# Mutations in a nanobody designed against a Brachybacterium WXG100 protein

The target was a WXG100 family type VII secretion target from Brachybacterium, with the sequence: MAFKGMNPEEGREVAQGVTEAGSQILELIDGVTQLVNSVEWVGPDYDAYRDEWNSFLSGPVAELVNGLEAKGKELTQHAEEQDVTSNQG

The starting binder was a nanobody (VHH), with the sequence: QVQLVESGGGLVQAGDSLTLSCAASGRTDSVNTMGWFRQHPGKEREFVASIRLTIPKTYYADSVKGRFTISRDDVKNMVYLQMNSLKPEDTAVYYCAASKLIVITSRADDYDYWGQGTQVTVSS

Co-folded model of the target and the binder:
């Protein structure tokens, strides 16, 4: 009766939690980006700030969110492997 | 670099449907958002629809909401624009665009890569 490996249902539940965290991060970032885009500020200093904001979005933010999605996918794949092994064994 | 190639444009009657396709190739791993813009004769490009590829979310211009649908096929590296209930005012050159930004954006300046465009003409 010793359990080995992963419980596939729990694995998929954790994967869903990881994806939800990414979605929540993006909702917050979307909101702040809207504020950055709507501020009444004209000139080269604002243009430079917007360029840096876009670099932040395409670099660190994208890395974090894509990383979370990758971790969720890995966990889903492990859960699928457990289902296949259990059904075949 | 990323190359985008649109297809599916043509001449249709008002009320008809049409599906545009955009094939992406090259270094597409840096692309996080894709979208469609259109350009009416003598006017600036205007936003039509966009889709974030990671944790998908879609956004539409008010003028097409409810009639147009943007979707993607990850396996084929394709993005589609299903256009239903077409009107003469939908006549334009339609452009596929791609962005490195992980957020939905309707700003043309936020898109890094552009296709050549495909003509859609809707007759009365």
């Amino acid at each position: 009766m010793a359990f080995k490996g992963m419980n596939p249902e729990e694995g998929r539940e954790v994967a869903q939690g990881v994806t939800e965290a990414g979605s929540q991060i993006l909702e917050l970032i979307d909101g702040v980006t809207q504020l950055v885009n709507s501020v009444e500020w004209v000139g080269p200093d604002y243009d430079a700030y917007r360029d840096e904001w876009n670099s932040f979005l395409s670099g660190p933010v994208a890395e974090l969110v894509n990383g979370l999605e990758a971790k969720g996918k890995e966990l889903t794949q492990h859960a699928e492997e457990q289902d296949v092994t259990s059904n075949q064994g | 670099q990323v190359q985008l190639v649109e297809s599916g444009g043509g001449l249709v009657q008002a009320g008809d449907s049409l599906t545009l396709s955009c094939a992406a190739s090259g270094r597409t791993d840096s692309v996080n958002t894709m979208g469609w813009f259109r350009q009416h004769p003598g006017k600036e490009r205007e936003f039509v629809a966009s889709i974030r590829l990671t944790i998908p979310k879609t956004y539409y211009a008010d003028s097409v909401k409810g009639r147009f649908t943007i979707s993607r096929d990850d396996v084929k590296n394709m993005v589609y624009l299903q256009m239903n209930s077409l009107k003469p005012e939908d006549t334009a050159v339609y452009y596929c665009a791609a962005s490195k930004l992980i957020v939905i954006t309707s700003r043309a300046d936020d898109y890094d890569y552009w296709g050549q465009g495909t003509q859609v003409t809707v007759s009365s």

The site lay on a helical surface of the target, where hydrophobic Leu26, Leu57, Val61, Ala62 and Val65 were accompanied by acidic Glu27, Asp30 and Glu69, and by Arg50, Asn54 and Asn66. Numbering is sequential along each chain and follows no antibody scheme. All structures were computed, and each change in binding reflects a prediction about the modelled interface, not a measurement. Each nanobody mutant was built from, and compared with, the best design so far, termed the parent.

1. The mutant p.Val103Ile + p.Asp110Ala altered two CDR3 residues. Val103 had rested against target Asp30 and Leu57, while Asp110 had formed a salt bridge with target Arg50 and a hydrogen bond with Asn54. Relative to the parent, predicted binding was worse. The mutant could not be placed reliably on the target. Loss of the carboxylate was a plausible cause, although the bulkier isoleucine may have contributed.

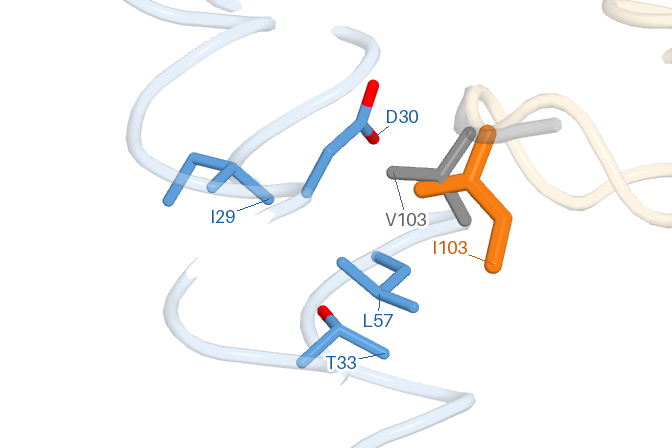
The p.Val103Ile mutation is shown with target Ile29, Asp30, Thr33 and Leu57, with the old side chain in gray, the new one in orange and target residues in blue. Each close-up shows one of several predicted models, with close polar atoms joined by dashes; only those that persist from model to model count as bonds in the text.

2. In p.Asn32Ser + p.Asp110Ser, serine replaced both Asn32 of CDR1, which had hydrogen-bonded to target Asn66, and Asp110, the partner of target Arg50 and Asn54. With these mutations applied, predicted binding was greatly reduced. No dependable arrangement of the complex emerged. Serine is short and uncharged, so polar links may have failed at two separate points, but neither mutation could be singled out.

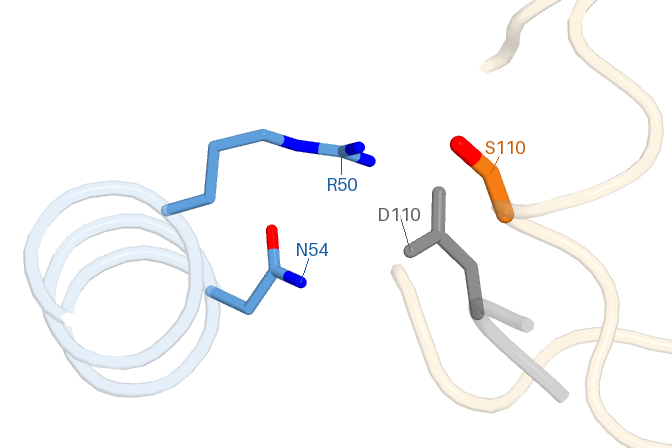
The p.Asp110Ser mutation is shown with target Arg50 and Asn54.

3. The mutation p.Val103Gly removed the CDR3 side chain that had lain against target Asp30 and Leu57. Computed affinity showed no real departure from the parent, which was retained. Gly103 only grazed target Asp30, but binder Ile104 now packed against that residue and hydrogen-bonded to it through the backbone. Binder Ile55 lost contact with target Leu26, and binder Lys57 lost its salt bridge to target Asp30. These gains and losses presumably offset one another.

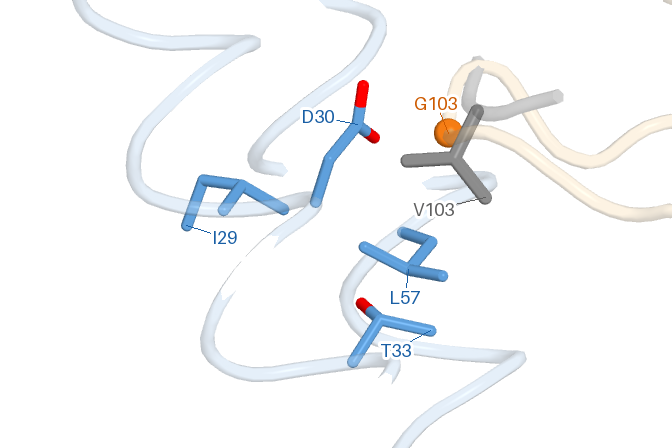
The p.Val103Gly mutation is shown with target Ile29, Asp30, Thr33 and Leu57.

4. The mutant p.Lys57His + p.Asp110Asn changed Lys57 of CDR2, which had formed salt bridges with target Glu27 and Asp30, and Asp110, which had engaged target Arg50 and Asn54. Once both mutations were in the sequence, predicted affinity was lower. The binding geometry was uncertain. Asparagine is neutral and histidine largely so, which suggested that charge pairing had suffered at either position or both.

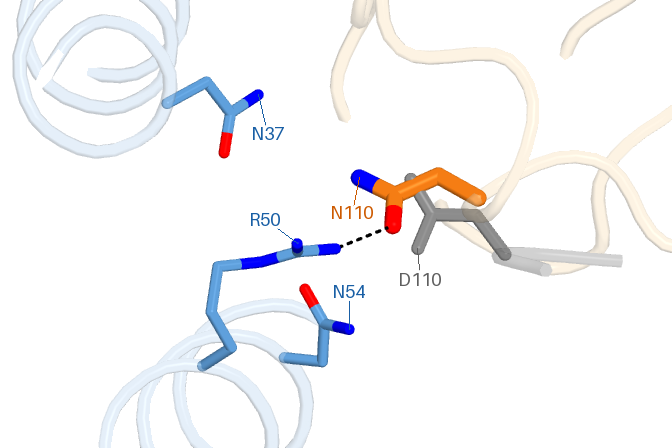
The p.Asp110Asn mutation is shown with target Asn37, Arg50 and Asn54.

5. In p.Leu101Gly, glycine replaced a CDR3 leucine that had packed against target Asn54 and Leu57. This mutant was predicted to bind the target less well than the parent. Gly101 made only marginal contact with target Leu57 and Ser58. The leucine had probably supplied useful buried surface, and glycine may also have loosened the loop.

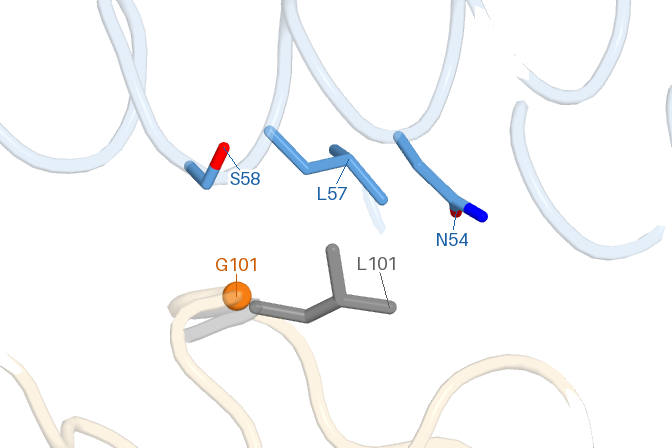
The p.Leu101Gly mutation is shown with target Asn54, Leu57 and Ser58.

6. The mutation p.Ile102Leu moved the branch point of a CDR3 side chain seated among target Leu26, Val61, Ala62 and Val65. With it, the nanobody was expected to bind much as before, and the parent was kept. Of those four target residues, Leu102 retained only Ala62. Binder Thr54 lost its contacts with target Asn66, as did binder Ile55 with target Gly22. Compensation may have come from binder Val103, Ile104 and Arg107, which gained contacts with target Thr33, Asp30 and Arg50, respectively.

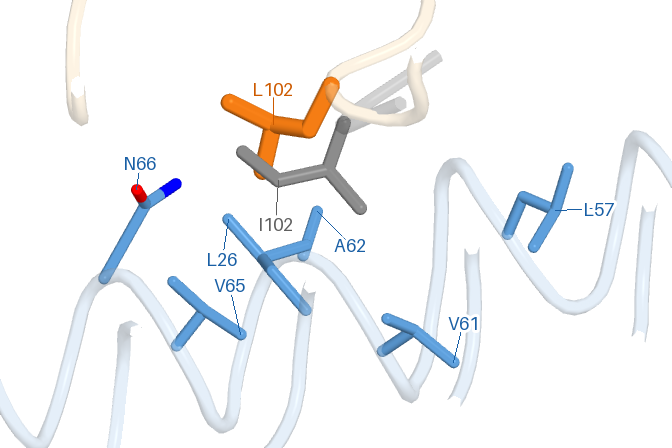
The p.Ile102Leu mutation is shown with target Leu26, Val61, Ala62, Val65 and their neighbours.

7. The mutant p.Ile102Val + p.Val103Gly shortened adjacent CDR3 residues, the first of which had touched target Leu26, Val61, Ala62 and Val65, and the second target Asp30 and Leu57. Relative to the parent, predicted binding was better, and this mutant became the new parent. Val102 kept all four contacts, while Gly103 only brushed target Asp30. Binder Thr54 and the backbone of Ile55 gained hydrogen bonds to target Glu69, although Ile55 left target Val65 and binder Lys57 lost its bridge to target Asp30. Since p.Val103Gly alone had been neutral, Val102 appeared to make the difference, at least alongside glycine. Its smaller, still β-branched side chain may have let CDR2 settle differently.

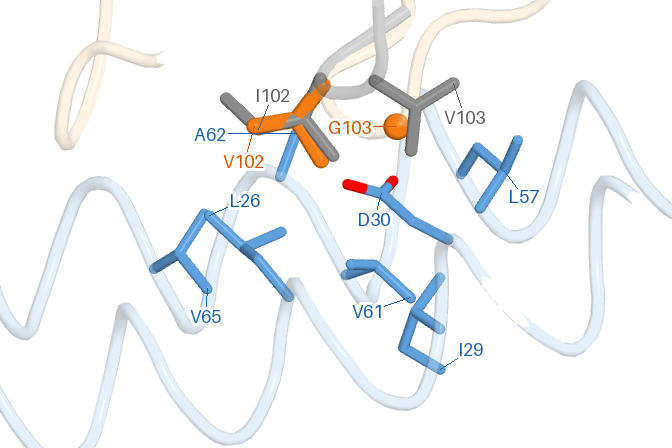
The p.Ile102Val + p.Val103Gly mutations are shown with target residues including Leu26, Asp30, Leu57, Val61, Ala62 and Val65.

8. The mutation p.Arg107His replaced a CDR3 arginine that lay close to the like charge of target Arg50. With histidine in place, predicted binding was reduced. His107 made no consistent contact with the target. Relief of charge repulsion should in principle have helped, so the contacts did not explain the result.

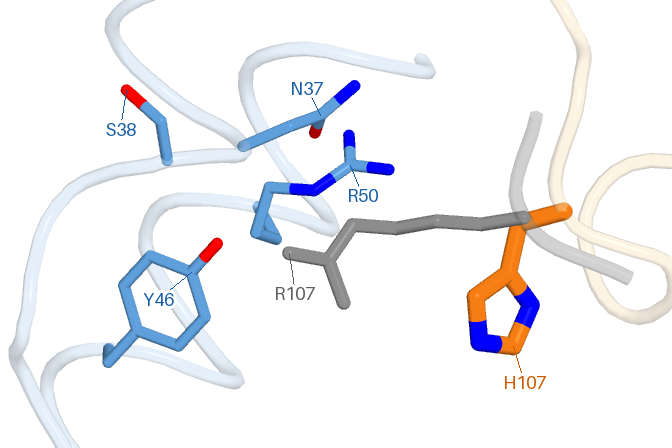
The p.Arg107His mutation is shown with target Asn37, Ser38, Tyr46 and Arg50.

9. In p.Arg107Pro, the same arginine beside target Arg50 was exchanged for proline. Computed affinity showed a decline from the parent. Pro107 likewise had no lasting contact with the target. Two such different replacements faring alike suggested that the long reach of arginine mattered, perhaps for packing of the kind it had made with target Asn37 in the starting design.

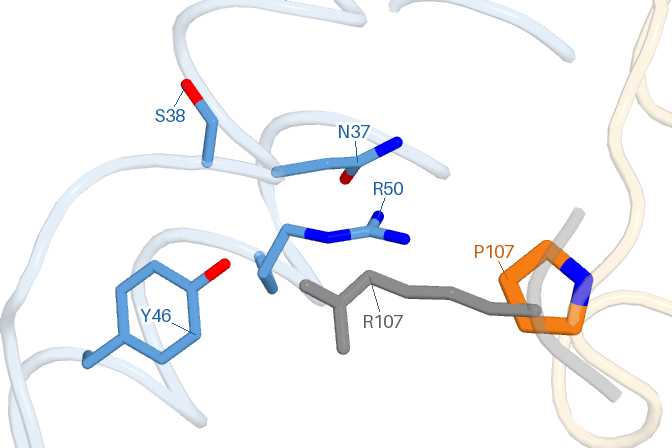
The p.Arg107Pro mutation is shown with target Asn37, Ser38, Tyr46 and Arg50.

10. The mutation p.Tyr59Arg introduced a positive charge in CDR2, where tyrosine had only skimmed target Asp30. Once it was in the sequence, predicted affinity was essentially unchanged, and the parent stood. Arg59 found no steady partner on the target, so the position was probably too peripheral to exploit the nearby acid.

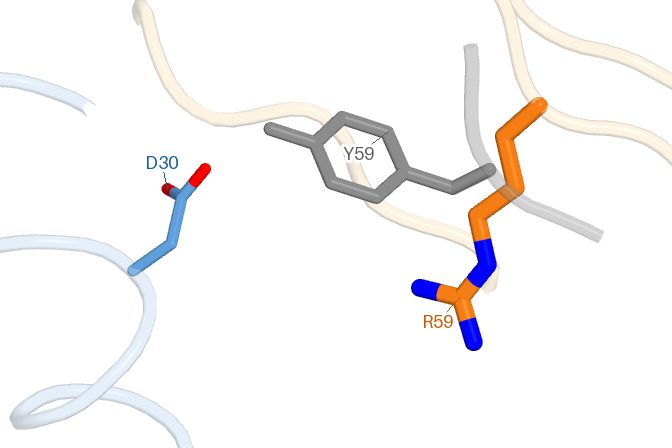
The p.Tyr59Arg mutation is shown with target Asp30.

11. The mutant p.Asn32Arg + p.Arg107Lys altered the CDR1 residue hydrogen-bonded to target Asn66 and the CDR3 residue near target Arg50. It was predicted to bind far less well than the parent. No reliable model of the interface was obtained. Arg32 may have been too large to stand in for asparagine, and Lys107 may have been a poor substitute for arginine despite its charge, but the two effects could not be separated.

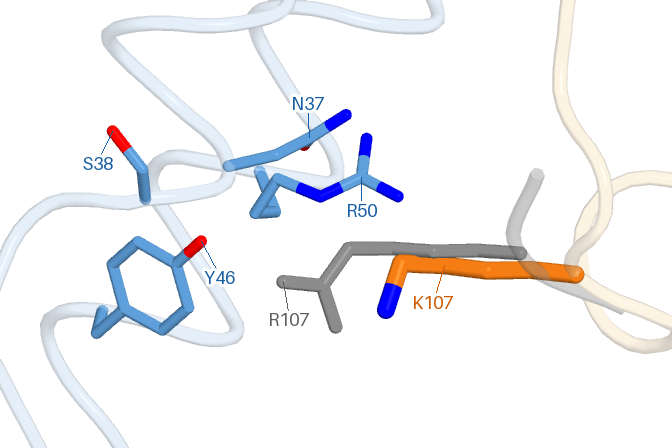
The p.Arg107Lys mutation is shown with target Asn37, Ser38, Tyr46 and Arg50.

12. The mutation p.Gly103Ala added a methyl group where the CDR3 glycine had scarcely reached target Asp30. With it, the nanobody was expected to bind about as avidly as before, and glycine was retained. Ala103 touched target Asp30 and Leu57 only lightly, probably burying too little surface to matter.

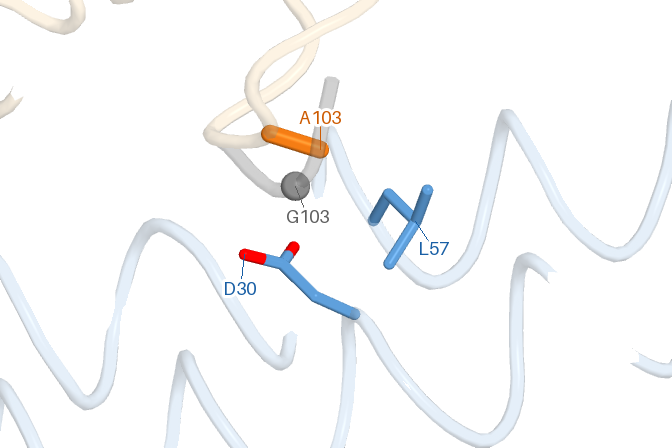
The p.Gly103Ala mutation is shown with target Asp30 and Leu57.

13. In p.Gly103Ser, a hydroxyl-bearing residue replaced the same glycine at the edge of target Asp30. Relative to the parent, predicted binding was equivalent, and the mutation was not carried forward. Ser103 formed a hydrogen bond to target Asp30, which may only have repaid the cost of taking both groups out of water.

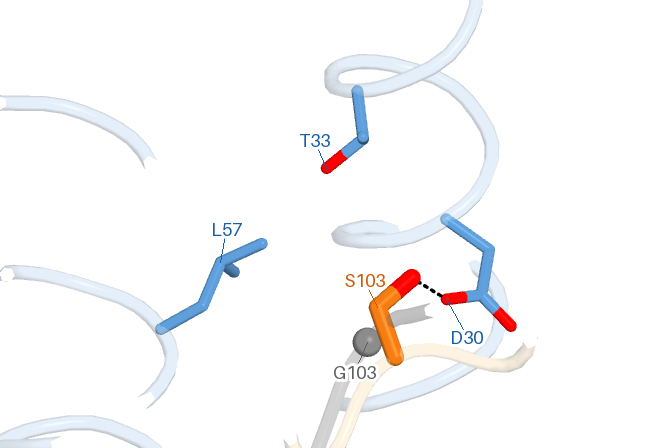
The p.Gly103Ser mutation is shown with target Asp30, Thr33 and Leu57.

14. The mutation p.Ile55Phe enlarged a CDR2 residue that had packed against target Gly22 and Ser23, with its backbone hydrogen-bonded to target Glu69. With phenylalanine in place, predicted binding was enhanced, and the mutant became the parent. Phe55 kept the backbone bond and lay against target Thr19, Gly22, Leu26, Val65, Leu68 and Glu69. Binder Thr54 exchanged its hydrogen bond to target Glu69 for a packing contact. The aromatic ring probably filled a largely hydrophobic space between the helices that isoleucine had only partly occupied.

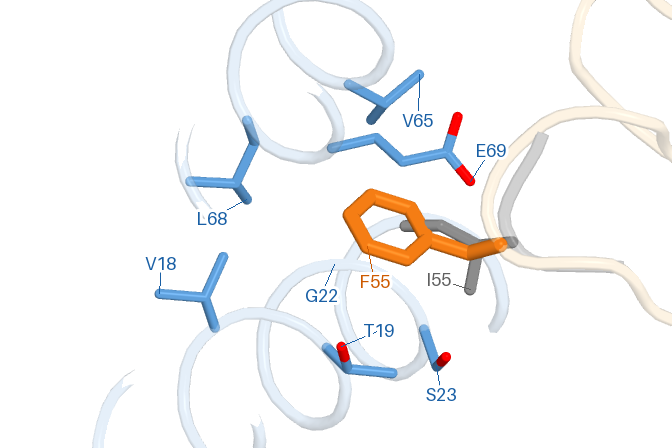
The p.Ile55Phe mutation is shown with target Val18, Thr19, Gly22, Ser23, Val65, Leu68 and Glu69.

15. In p.Ile104Tyr, tyrosine replaced a CDR3 residue whose backbone had hydrogen-bonded to target Asp30. Computed affinity showed an improvement over the parent, and the mutation was carried forward. Tyr104 kept that bond, while binder Arg52 switched its salt bridge from target Asp30 to Glu27. The ring made no evident contact with the target, so the gain was not directly explained and may have arisen through loop conformation.

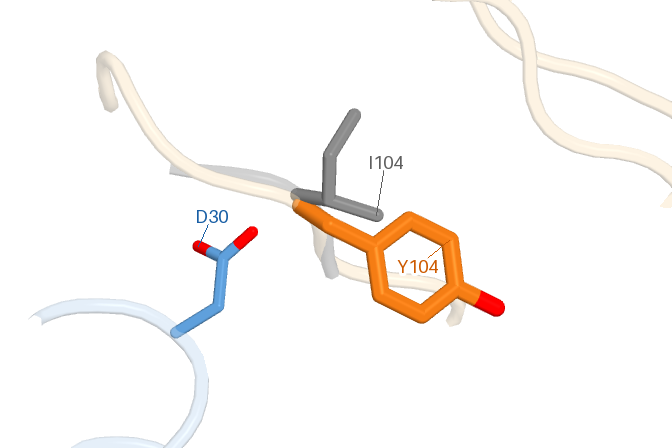
The p.Ile104Tyr mutation is shown with target Asp30.

16. The mutation p.Lys100Gln removed the charge from a CDR3 residue in glancing contact with target Ser58. Once it was in the sequence, predicted affinity was about the same, and the parent was kept. Gln100 touched target Ser58 just as lightly, suggesting that neither side chain contributed much.

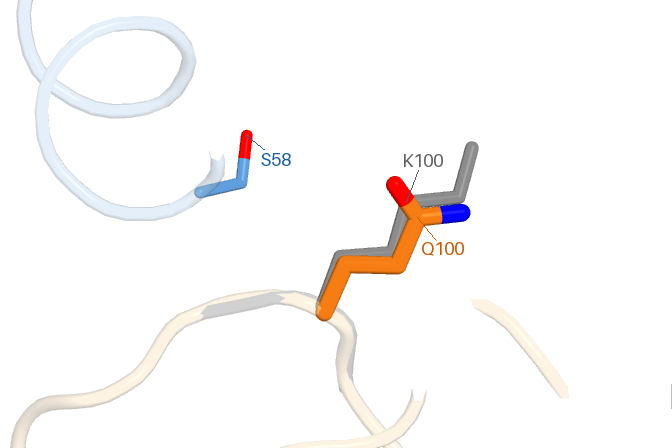
The p.Lys100Gln mutation is shown with target Ser58.

The best design overall was mutant 15, which carried p.Ile55Phe + p.Ile102Val + p.Val103Gly + p.Ile104Tyr. Its interface was modelled with confidence, and it was predicted to bind far better than the starting nanobody. Its sequence was: QVQLVESGGGLVQAGDSLTLSCAASGRTDSVNTMGWFRQHPGKEREFVASIRLTFPKTYYADSVKGRFTISRDDVKNMVYLQMNSLKPEDTAVYYCAASKLVGYTSRADDYDYWGQGTQVTVSS

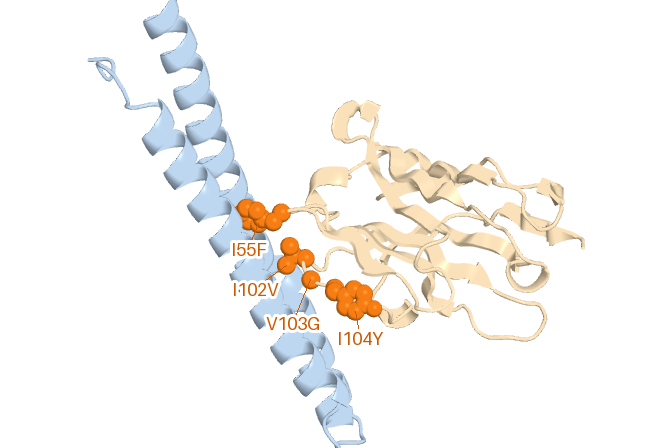
The whole final complex is shown with the target in pale blue, the binder in pale orange and the side chains that differ from the start as orange spheres.

Taken together, the predictions favored a binder that covered the hydrophobic surface of the target helices with side chains of suitable size. These were an aromatic Phe55 reaching target Leu26, Val65 and Leu68, a compact Val102 among target Leu26, Val61, Ala62 and Val65, and Leu101 against target Asn54 and Leu57. Binder position 103 accepted glycine, alanine or serine. Tyrosine was preferred to isoleucine at binder position 104, although its link to target Asp30 ran through the backbone.

Around this core, the favored design kept its polar contacts. Binder Asn32 and Thr54 hydrogen-bonded to target Asn66, basic Arg52 and Lys57 paired with target Glu27, and acidic Asp110 engaged target Arg50 and Asn54. Every mutant that altered binder Asn32, Lys57 or Asp110 was predicted to bind less well, although none of these positions was tested alone. The predictions also argued against stripping the side chain from binder Leu101, and against replacing binder Arg107, which in the final model packed against target Asn37 and Arg50 despite the like charge.